The target was the small ribosomal subunit protein uS17 from Nitrosococcus oceani.

Target sequence: MSDQEKISHTVIGRVVSDKMDKTITVLIERKVAHSLYKKYVRRFTKLHAHDENNECRMGDIVAIAGTRPLSKTKAWKLVDILERAR

Starting nanobody, numbered sequentially along the chain: QVQLQESGGGLVQAGGSLRLSCTTSGFTDDTYIDSWFRQAPGEEREFVGAITSKLGNTDYADSVKGRFTISRDNAKNTFYLQMNSLKTEDTAVYYCARLHFVGGPRPRRVWGQGTQVTVSS

Predicted complex (target, then binder):
Amino acid sequence: MSDQEKISHTVIGRVVSDKMDKTITVLIERKVAHSLYKKYVRRFTKLHAHDENNECRMGDIVAIAGTRPLSKTKAWKLVDILERAR
Amino acid sequence: QVQLQESGGGLVQAGGSLRLSCTTSGFTDDTYIDSWFRQAPGEEREFVGAITSKLGNTDYADSVKGRFTISRDNAKNTFYLQMNSLKTEDTAVYYCARLHFVGGPRPRRVWGQGTQVTVSS
């Protein structure tokens, strides 16, 4: 097993599913500029990430990372739990 | 030799605003997560908010969401915490941190020294 994978992207979000073994679904909120209205709109994307030790719980704020430029099917990995749900 | 240094703490009235800065140096990677944590006396260190290096996506603890904003100035190697509508419960030592990667997917967190924020009623 090699630790030579290169981290290419990181995102933060909230765990919205922990039902699958070693897999979490993370909801990512981002703001994108709307050129016509001079304001930001919120966008949401769900990503699946690998949680090797089943550490995450519903509602946790987590950091996840990709290992190379990602396609829509590429795996993400848990890299940190920033905050446990209340 | 990587370093983070907070500044901007102080005494402020409830309802007021304060901006903290965190200056970073010695880092060579461009993929990382910058964050703020805080610790009140007798409590555990708690997450406040974070921002990613490339996309700039943010998230915040529910207790500060809507009142606090993280931003970044890459030209100055500095990220900020803008705190508005401050409450006495926000009194704490605030720490900045960077989670970065060395040689692969293994994260390392580096902490600043902390800056005191005191919110008086």

All structures were generated by a model, and the effects on binding were predicted from them rather than measured.

## Variant 1: I33V, K54R, G103S, P105Y

The variant combining I33V, K54R, G103S and P105Y was predicted to bind less strongly than the starting nanobody, which remained the working design. Originally, Ile33 in CDR1 lay against target Thr10, Ile12 and Ala63, and Lys54 in CDR2 hydrogen-bonded to the backbone of target Ser8. In CDR3, Gly103 grazed target Gln4, while Pro105 rested on target Glu5 and Ile7. The variant could not be placed reliably on the target, and no single replacement could be blamed.

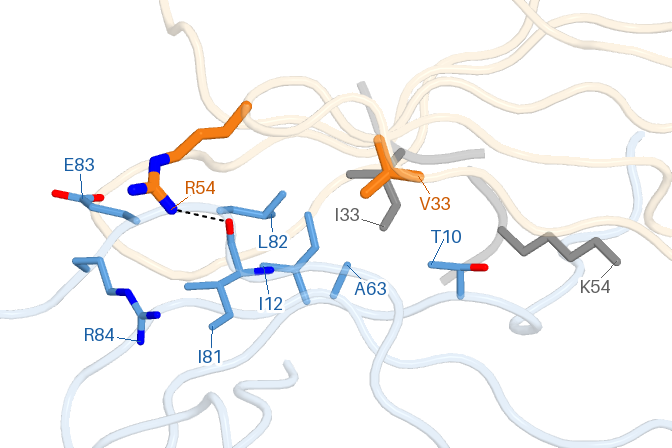
I33V and K54R, with old side chains in gray, new ones in orange and target residues, including Thr10, Ile12 and Ala63, in blue. Dashes in these pictures mark polar contacts in a single prediction; the text follows the consensus of the predictions, so the two can differ.

## Variant 2: T31V, I33V, P105G, R109K

With T31V, I33V, P105G and R109K applied, predicted binding was reduced. Thr31 in CDR1 had shared target Ile7 with Pro105, and Arg109 in CDR3 had formed a salt bridge with target Asp80. Exchanging proline for glycine may have loosened CDR3, but without a dependable model of the complex the cause remained open.

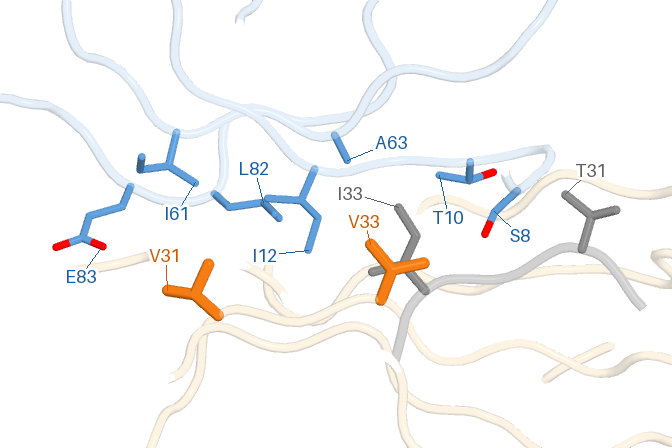
I33V and T31V, shown with target residues including Ser8, Thr10, Ile12 and Ala63.

## Variant 3: L99M, G104P, P105G, R109N

Under L99M, G104P, P105G and R109N, all in CDR3, computed binding was worse. Binder Leu99 and Arg109 had both engaged target Asp80, and Gly104 had brushed target Glu5 and Ile7. Asparagine cannot sustain a salt bridge, and shifting the proline could have reshaped the loop. Neither explanation could be confirmed, since the bound arrangement was uncertain.

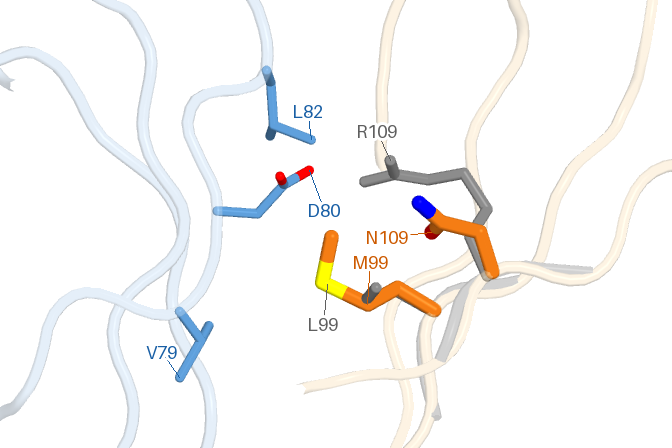
R109N and L99M, laid onto the earlier design's pose, beside target Val79, Asp80 and Leu82.

## Variant 4: D59W

D59W, within CDR2 of the binder, was predicted to favor binding. Asp59 had touched target Ile12 and formed a salt bridge with Arg14. Tryptophan spread across target Ile12, Gly13, Arg14 and Ile61, and binder Thr31 gained contact with target Ser8. Covering this partly hydrophobic patch apparently outweighed losing both the salt bridge and the hydrogen bond between the backbone of binder Tyr60 and target Arg14. The replacement was carried forward.

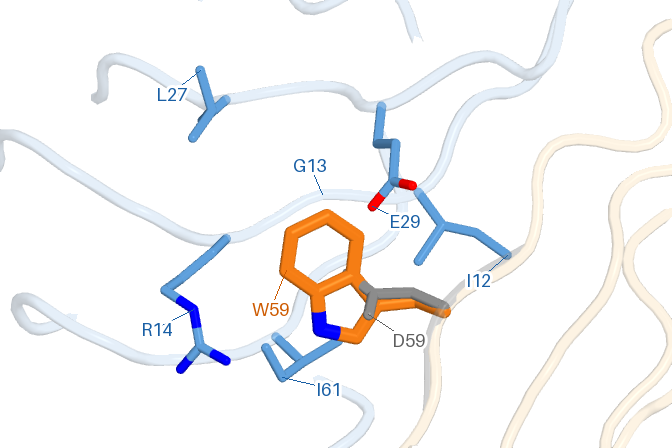
D59W, with target residues including Ile12, Gly13, Arg14 and Ile61.

## Variant 5: L55D

In the presence of L55D, modelled binding appeared essentially unaffected, and the replacement was not kept. Leu55 in CDR2 had only skimmed target Val11, and aspartate found no lasting partner, suggesting that the leucine contributed little. Binder Thr52 lost its contact with target Thr10, and binder Asn57 its hydrogen bond to the target Ile12 backbone, without evident net cost.

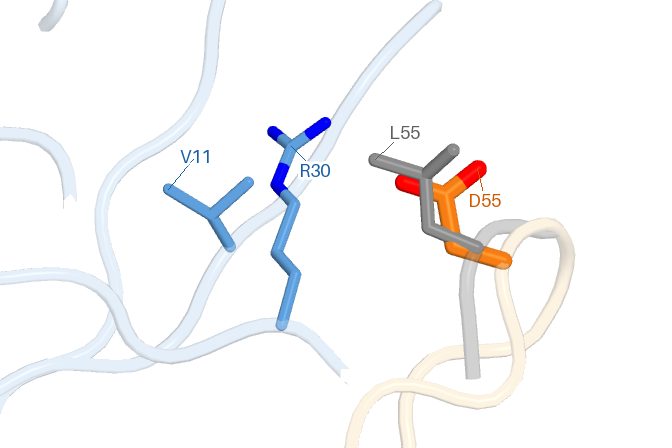
L55D, with target Val11 and Arg30.

## Variant 6: R109K

The binder with R109K was predicted to outbind the working design, and took its place. Lysine preserved the salt bridge from CDR3 to target Asp80, while binder Leu99 gained contact with target Val79. The smaller charged group may have let the loop settle more favorably against this strand. R109K had also been part of variant 2, showing that an unfavorable combination can contain a useful replacement.

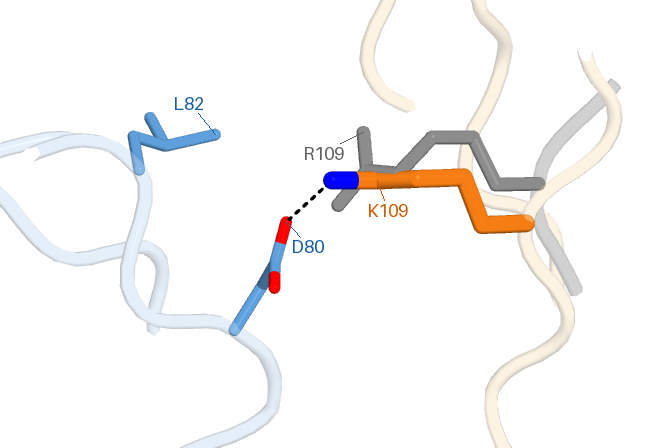
R109K, with target Asp80 and Leu82.

## Variant 7: D29S

Binding was next assessed for the D29S variant, which was predicted to bind far less strongly than the working design. Asp29 in CDR1 had no persistent contact with the target, and the variant yielded no trustworthy complex. The contacts therefore did not explain the result.

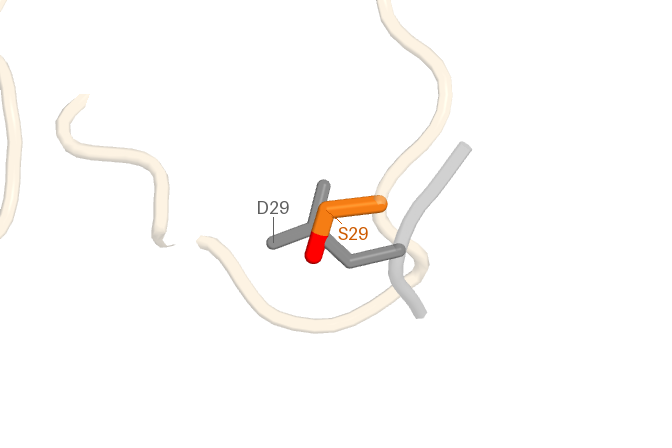
D29S, with no target residue close enough to be drawn.

## Variant 8: L55E

With L55E applied, binding was expected to stay about the same, and the working design was retained. Leu55 in CDR2 had marginal contact with target Arg30, whereas glutamate just reached target Arg68. Although an acidic side chain could complement these basic residues, no salt bridge formed.

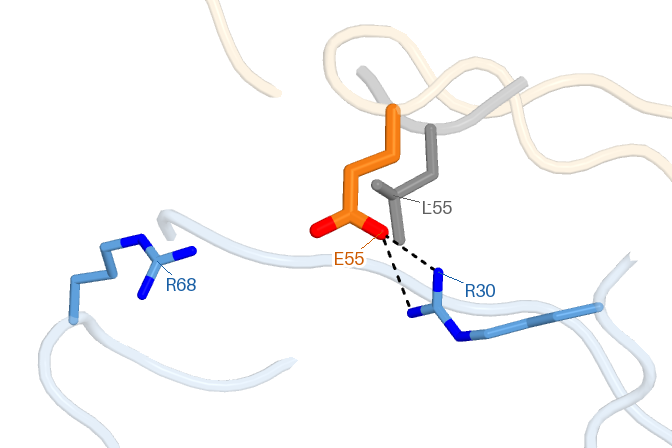
L55E, with target Arg30 and Arg68.

## Variant 9: I51R

Under I51R, predicted binding was far worse. Ile51 in CDR2 had made only glancing contact with target Ile12, and the variant had no well-defined position on the target. This isoleucine commonly points into the nanobody core, so a long, charged side chain may have disturbed the support beneath CDR2.

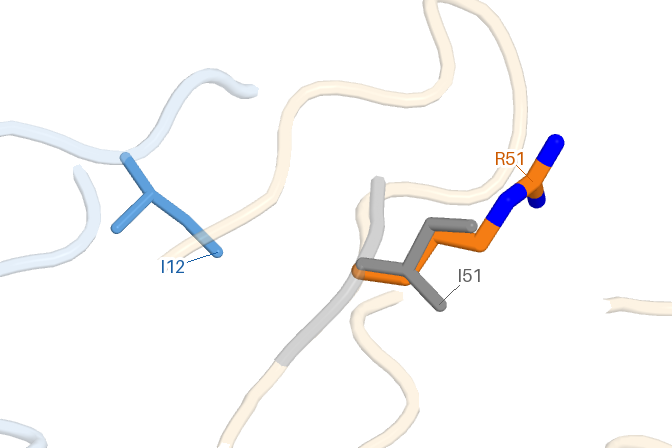
I51R, with target Ile12.

## Variant 10: N57H

N57H, in the binder's CDR2, was predicted to disfavor binding strongly. Asn57 had hydrogen-bonded to the target backbone at Ile12 and Glu29, whereas no reliable complex emerged with histidine. The bulkier ring may not have fitted so close to the target strands. Losing the Ile12 bond seemed an insufficient explanation, because variant 5 had tolerated that loss.

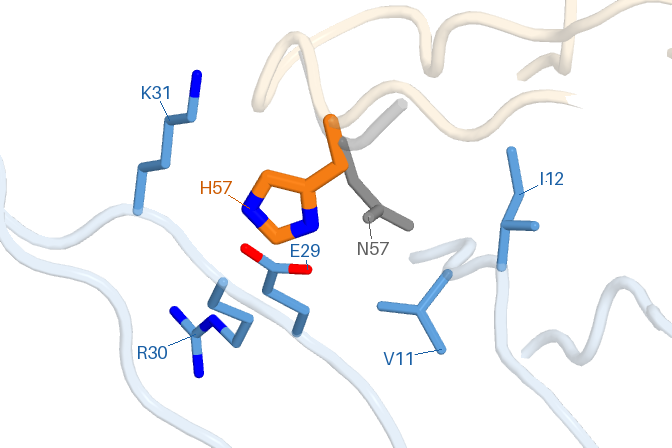
N57H, laid onto the earlier design's pose, with target residues including Val11, Ile12 and Glu29.

## Variant 11: F101L

In the presence of F101L, computed binding appeared diminished, so phenylalanine stayed. Phe101 in CDR3 had spanned target Ile7, Thr10, Ala65 and Val79, of which leucine reached only Thr10 and Val79. Binder Leu99 gained contact with target Asp80, but Thr31 lost target His9 and Asn57 lost its bond to the target Ile12 backbone. The broad ring probably covered this largely nonpolar surface more completely.

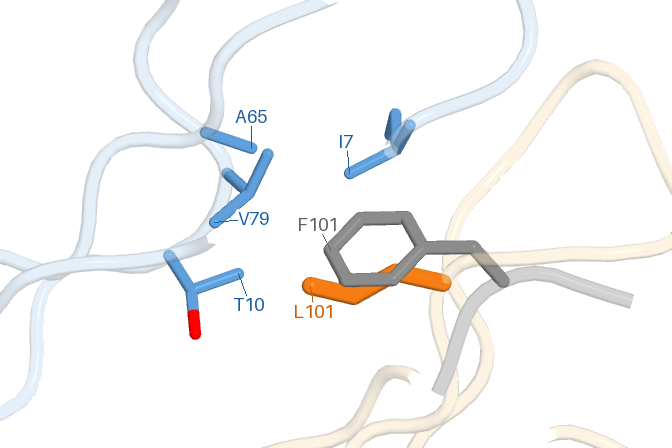
F101L, with target Ile7, Thr10, Ala65 and Val79.

## Variant 12: D29S, I33V, L55E, W59Q

The binder with D29S, I33V, L55E and W59Q was predicted to outbind the working design, and all four replacements were carried forward. Glu55 now formed a salt bridge with target Arg30, and binder Asn57 gained packing against target Ile12. Gln59 still covered target Ile12 and Ile61, but gave up the tryptophan's contacts with Gly13 and Arg14 and its hydrogen bond to the Ile12 backbone. Val33 kept target Thr10 and Ile12 but not Ala63, and Ser29 had no steady partner.

The new salt bridge may have helped, but no replacement could be credited individually. Alone, L55E had been neutral and D29S strongly unfavorable, so their predicted effects seemed to depend on the surrounding sequence.

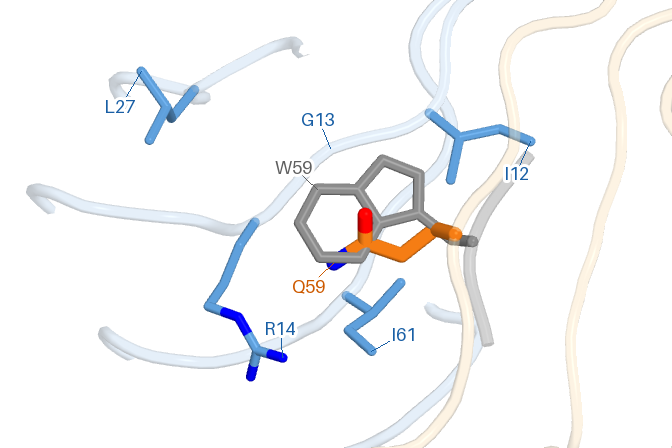
W59Q, with target residues including Ile12, Gly13, Arg14 and Ile61.

## Variant 13: V33I

The V33I variant, which restored the original CDR1 residue, was predicted to bind about as strongly as the working design. Both side chains lay against target Thr10 and Ile12, although binder Thr31 lost contact with target His9. Either branched hydrophobic residue seemed adequate here, and valine was kept.

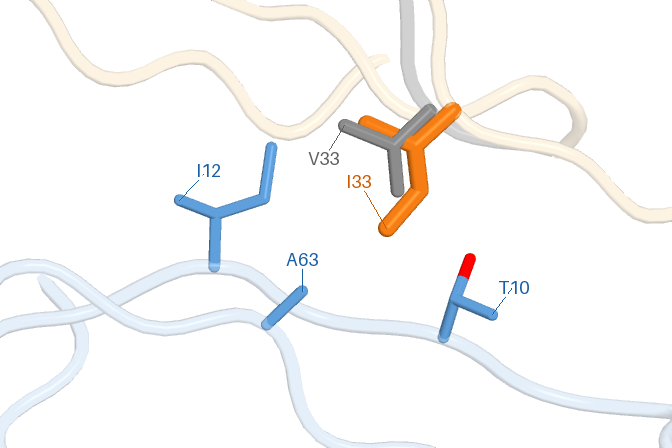
V33I, with target Thr10, Ile12 and Ala63.

## Variant 14: L99F

With L99F applied in CDR3, modelled binding was reduced, and leucine was retained. Phenylalanine kept the leucine's contact with target Val79 and added Asp80, but binder Pro107 no longer rested on Val79. The larger ring may have crowded its own loop while placing nonpolar bulk beside a carboxylate.

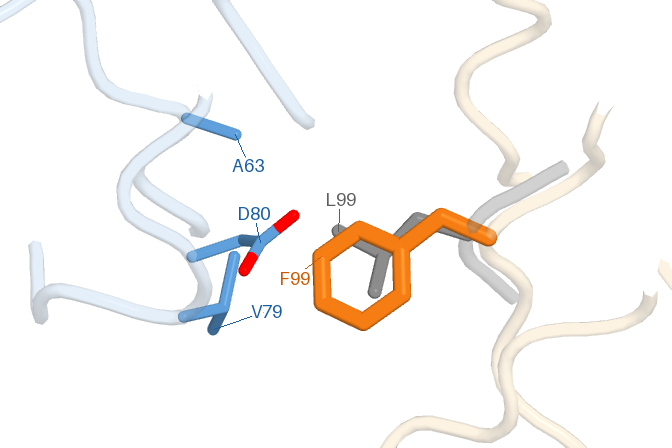
L99F, with target Ala63, Val79 and Asp80.

## Variant 15: K54R, Q59F, F101Y, P105E

Under K54R, Q59F, F101Y and P105E, predicted binding was far worse. In CDR2, Arg54 kept the hydrogen bond to the target Ser8 backbone and added packing there, while Phe59 reached target Gly13 as well as Ile12 and Ile61. In CDR3, however, Tyr101 lost target Thr10 and Ala65, and Glu105 left target Ile7 for a faint contact with Lys77. Binder Thr31, Thr52 and Asn57 also lost interactions with target Ser8, Val11 and the Ile12 backbone, respectively. Adding a hydroxyl and a charge at a largely nonpolar patch was a plausible cause, though neither was tested alone.

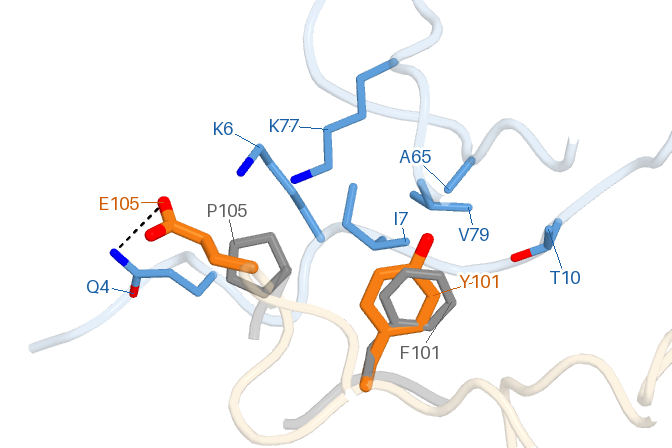
F101Y and P105E, with target residues including Ile7, Thr10, Ala65, Lys77 and Val79.

## Variant 16: T52I, K54E, L99K, P107Y

Together, T52I and K54E in CDR2 and L99K and P107Y in CDR3 were predicted to disfavor binding greatly. Thr52 had lain along target Thr10, Val11 and Ile12, Lys54 had bonded to the target Ser8 backbone, and Leu99 and Pro107 had covered target Val79. No credible binding geometry was obtained. Glutamate's inability to donate the lysine's hydrogen bond, a charge beside Val79 and the added bulk were all possible causes.

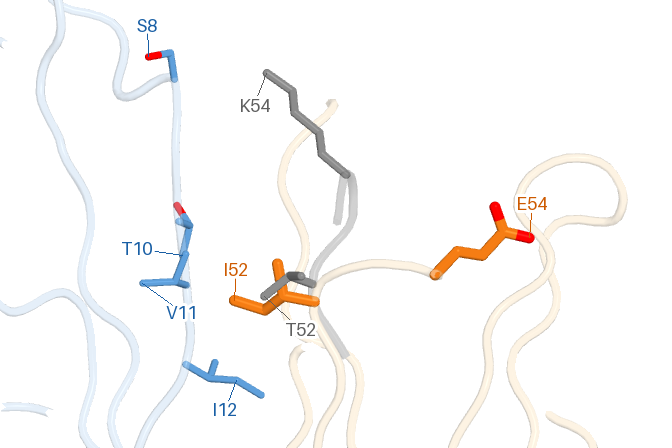
T52I and K54E, with target Ser8, Thr10, Val11 and Ile12.

## The resulting design

The best design overall was variant 12, which differed from the start by D29S, I33V, L55E, D59Q and R109K. Its predicted binding was far better than that of the starting nanobody, although confidence in the modelled interface was only moderate.

Final sequence: QVQLQESGGGLVQAGGSLRLSCTTSGFTSDTYVDSWFRQAPGEEREFVGAITSKEGNTQYADSVKGRFTISRDNAKNTFYLQMNSLKTEDTAVYYCARLHFVGGPRPRKVWGQGTQVTVSS

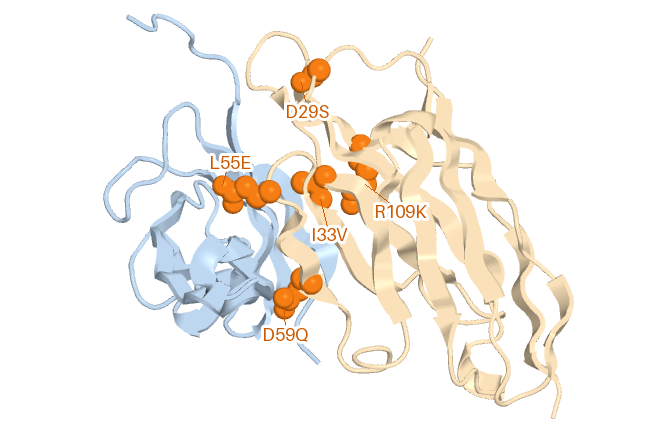
The whole final complex, with the target in pale blue, the binder in pale orange and side chains that differ from the start as orange spheres.

The predictions favored a binder that covered the target's nonpolar surface with appropriately sized side chains. Phenylalanine was preferred at binder position 101, across target Ile7, Thr10, Ala65 and Val79, and leucine at 99, against Val79. Valine or isoleucine served at 33. At 59, tryptophan improved on aspartate, and glutamine served in combination, both being uncharged and reaching target Ile12 and Ile61. Binder Thr31, Thr52, Pro105 and Pro107 completed the packing, along with framework Phe47 on target Ile61, Leu82 and Glu83, though none was varied alone.

Around this surface, the favored design used Lys54 and Asn57 to hydrogen-bond to the target backbone, and paired Glu55, Asp62 and Lys109 with target Arg30, Arg14 and Asp80, respectively. Lysine was preferred to arginine at 109. The predictions argued against arginine at binder position 51, histidine at 57, phenylalanine at 99, leucine at 101 and D29S on its own, and, more tentatively, against adding polar or charged groups where CDR3 met target Ile7 and Val79.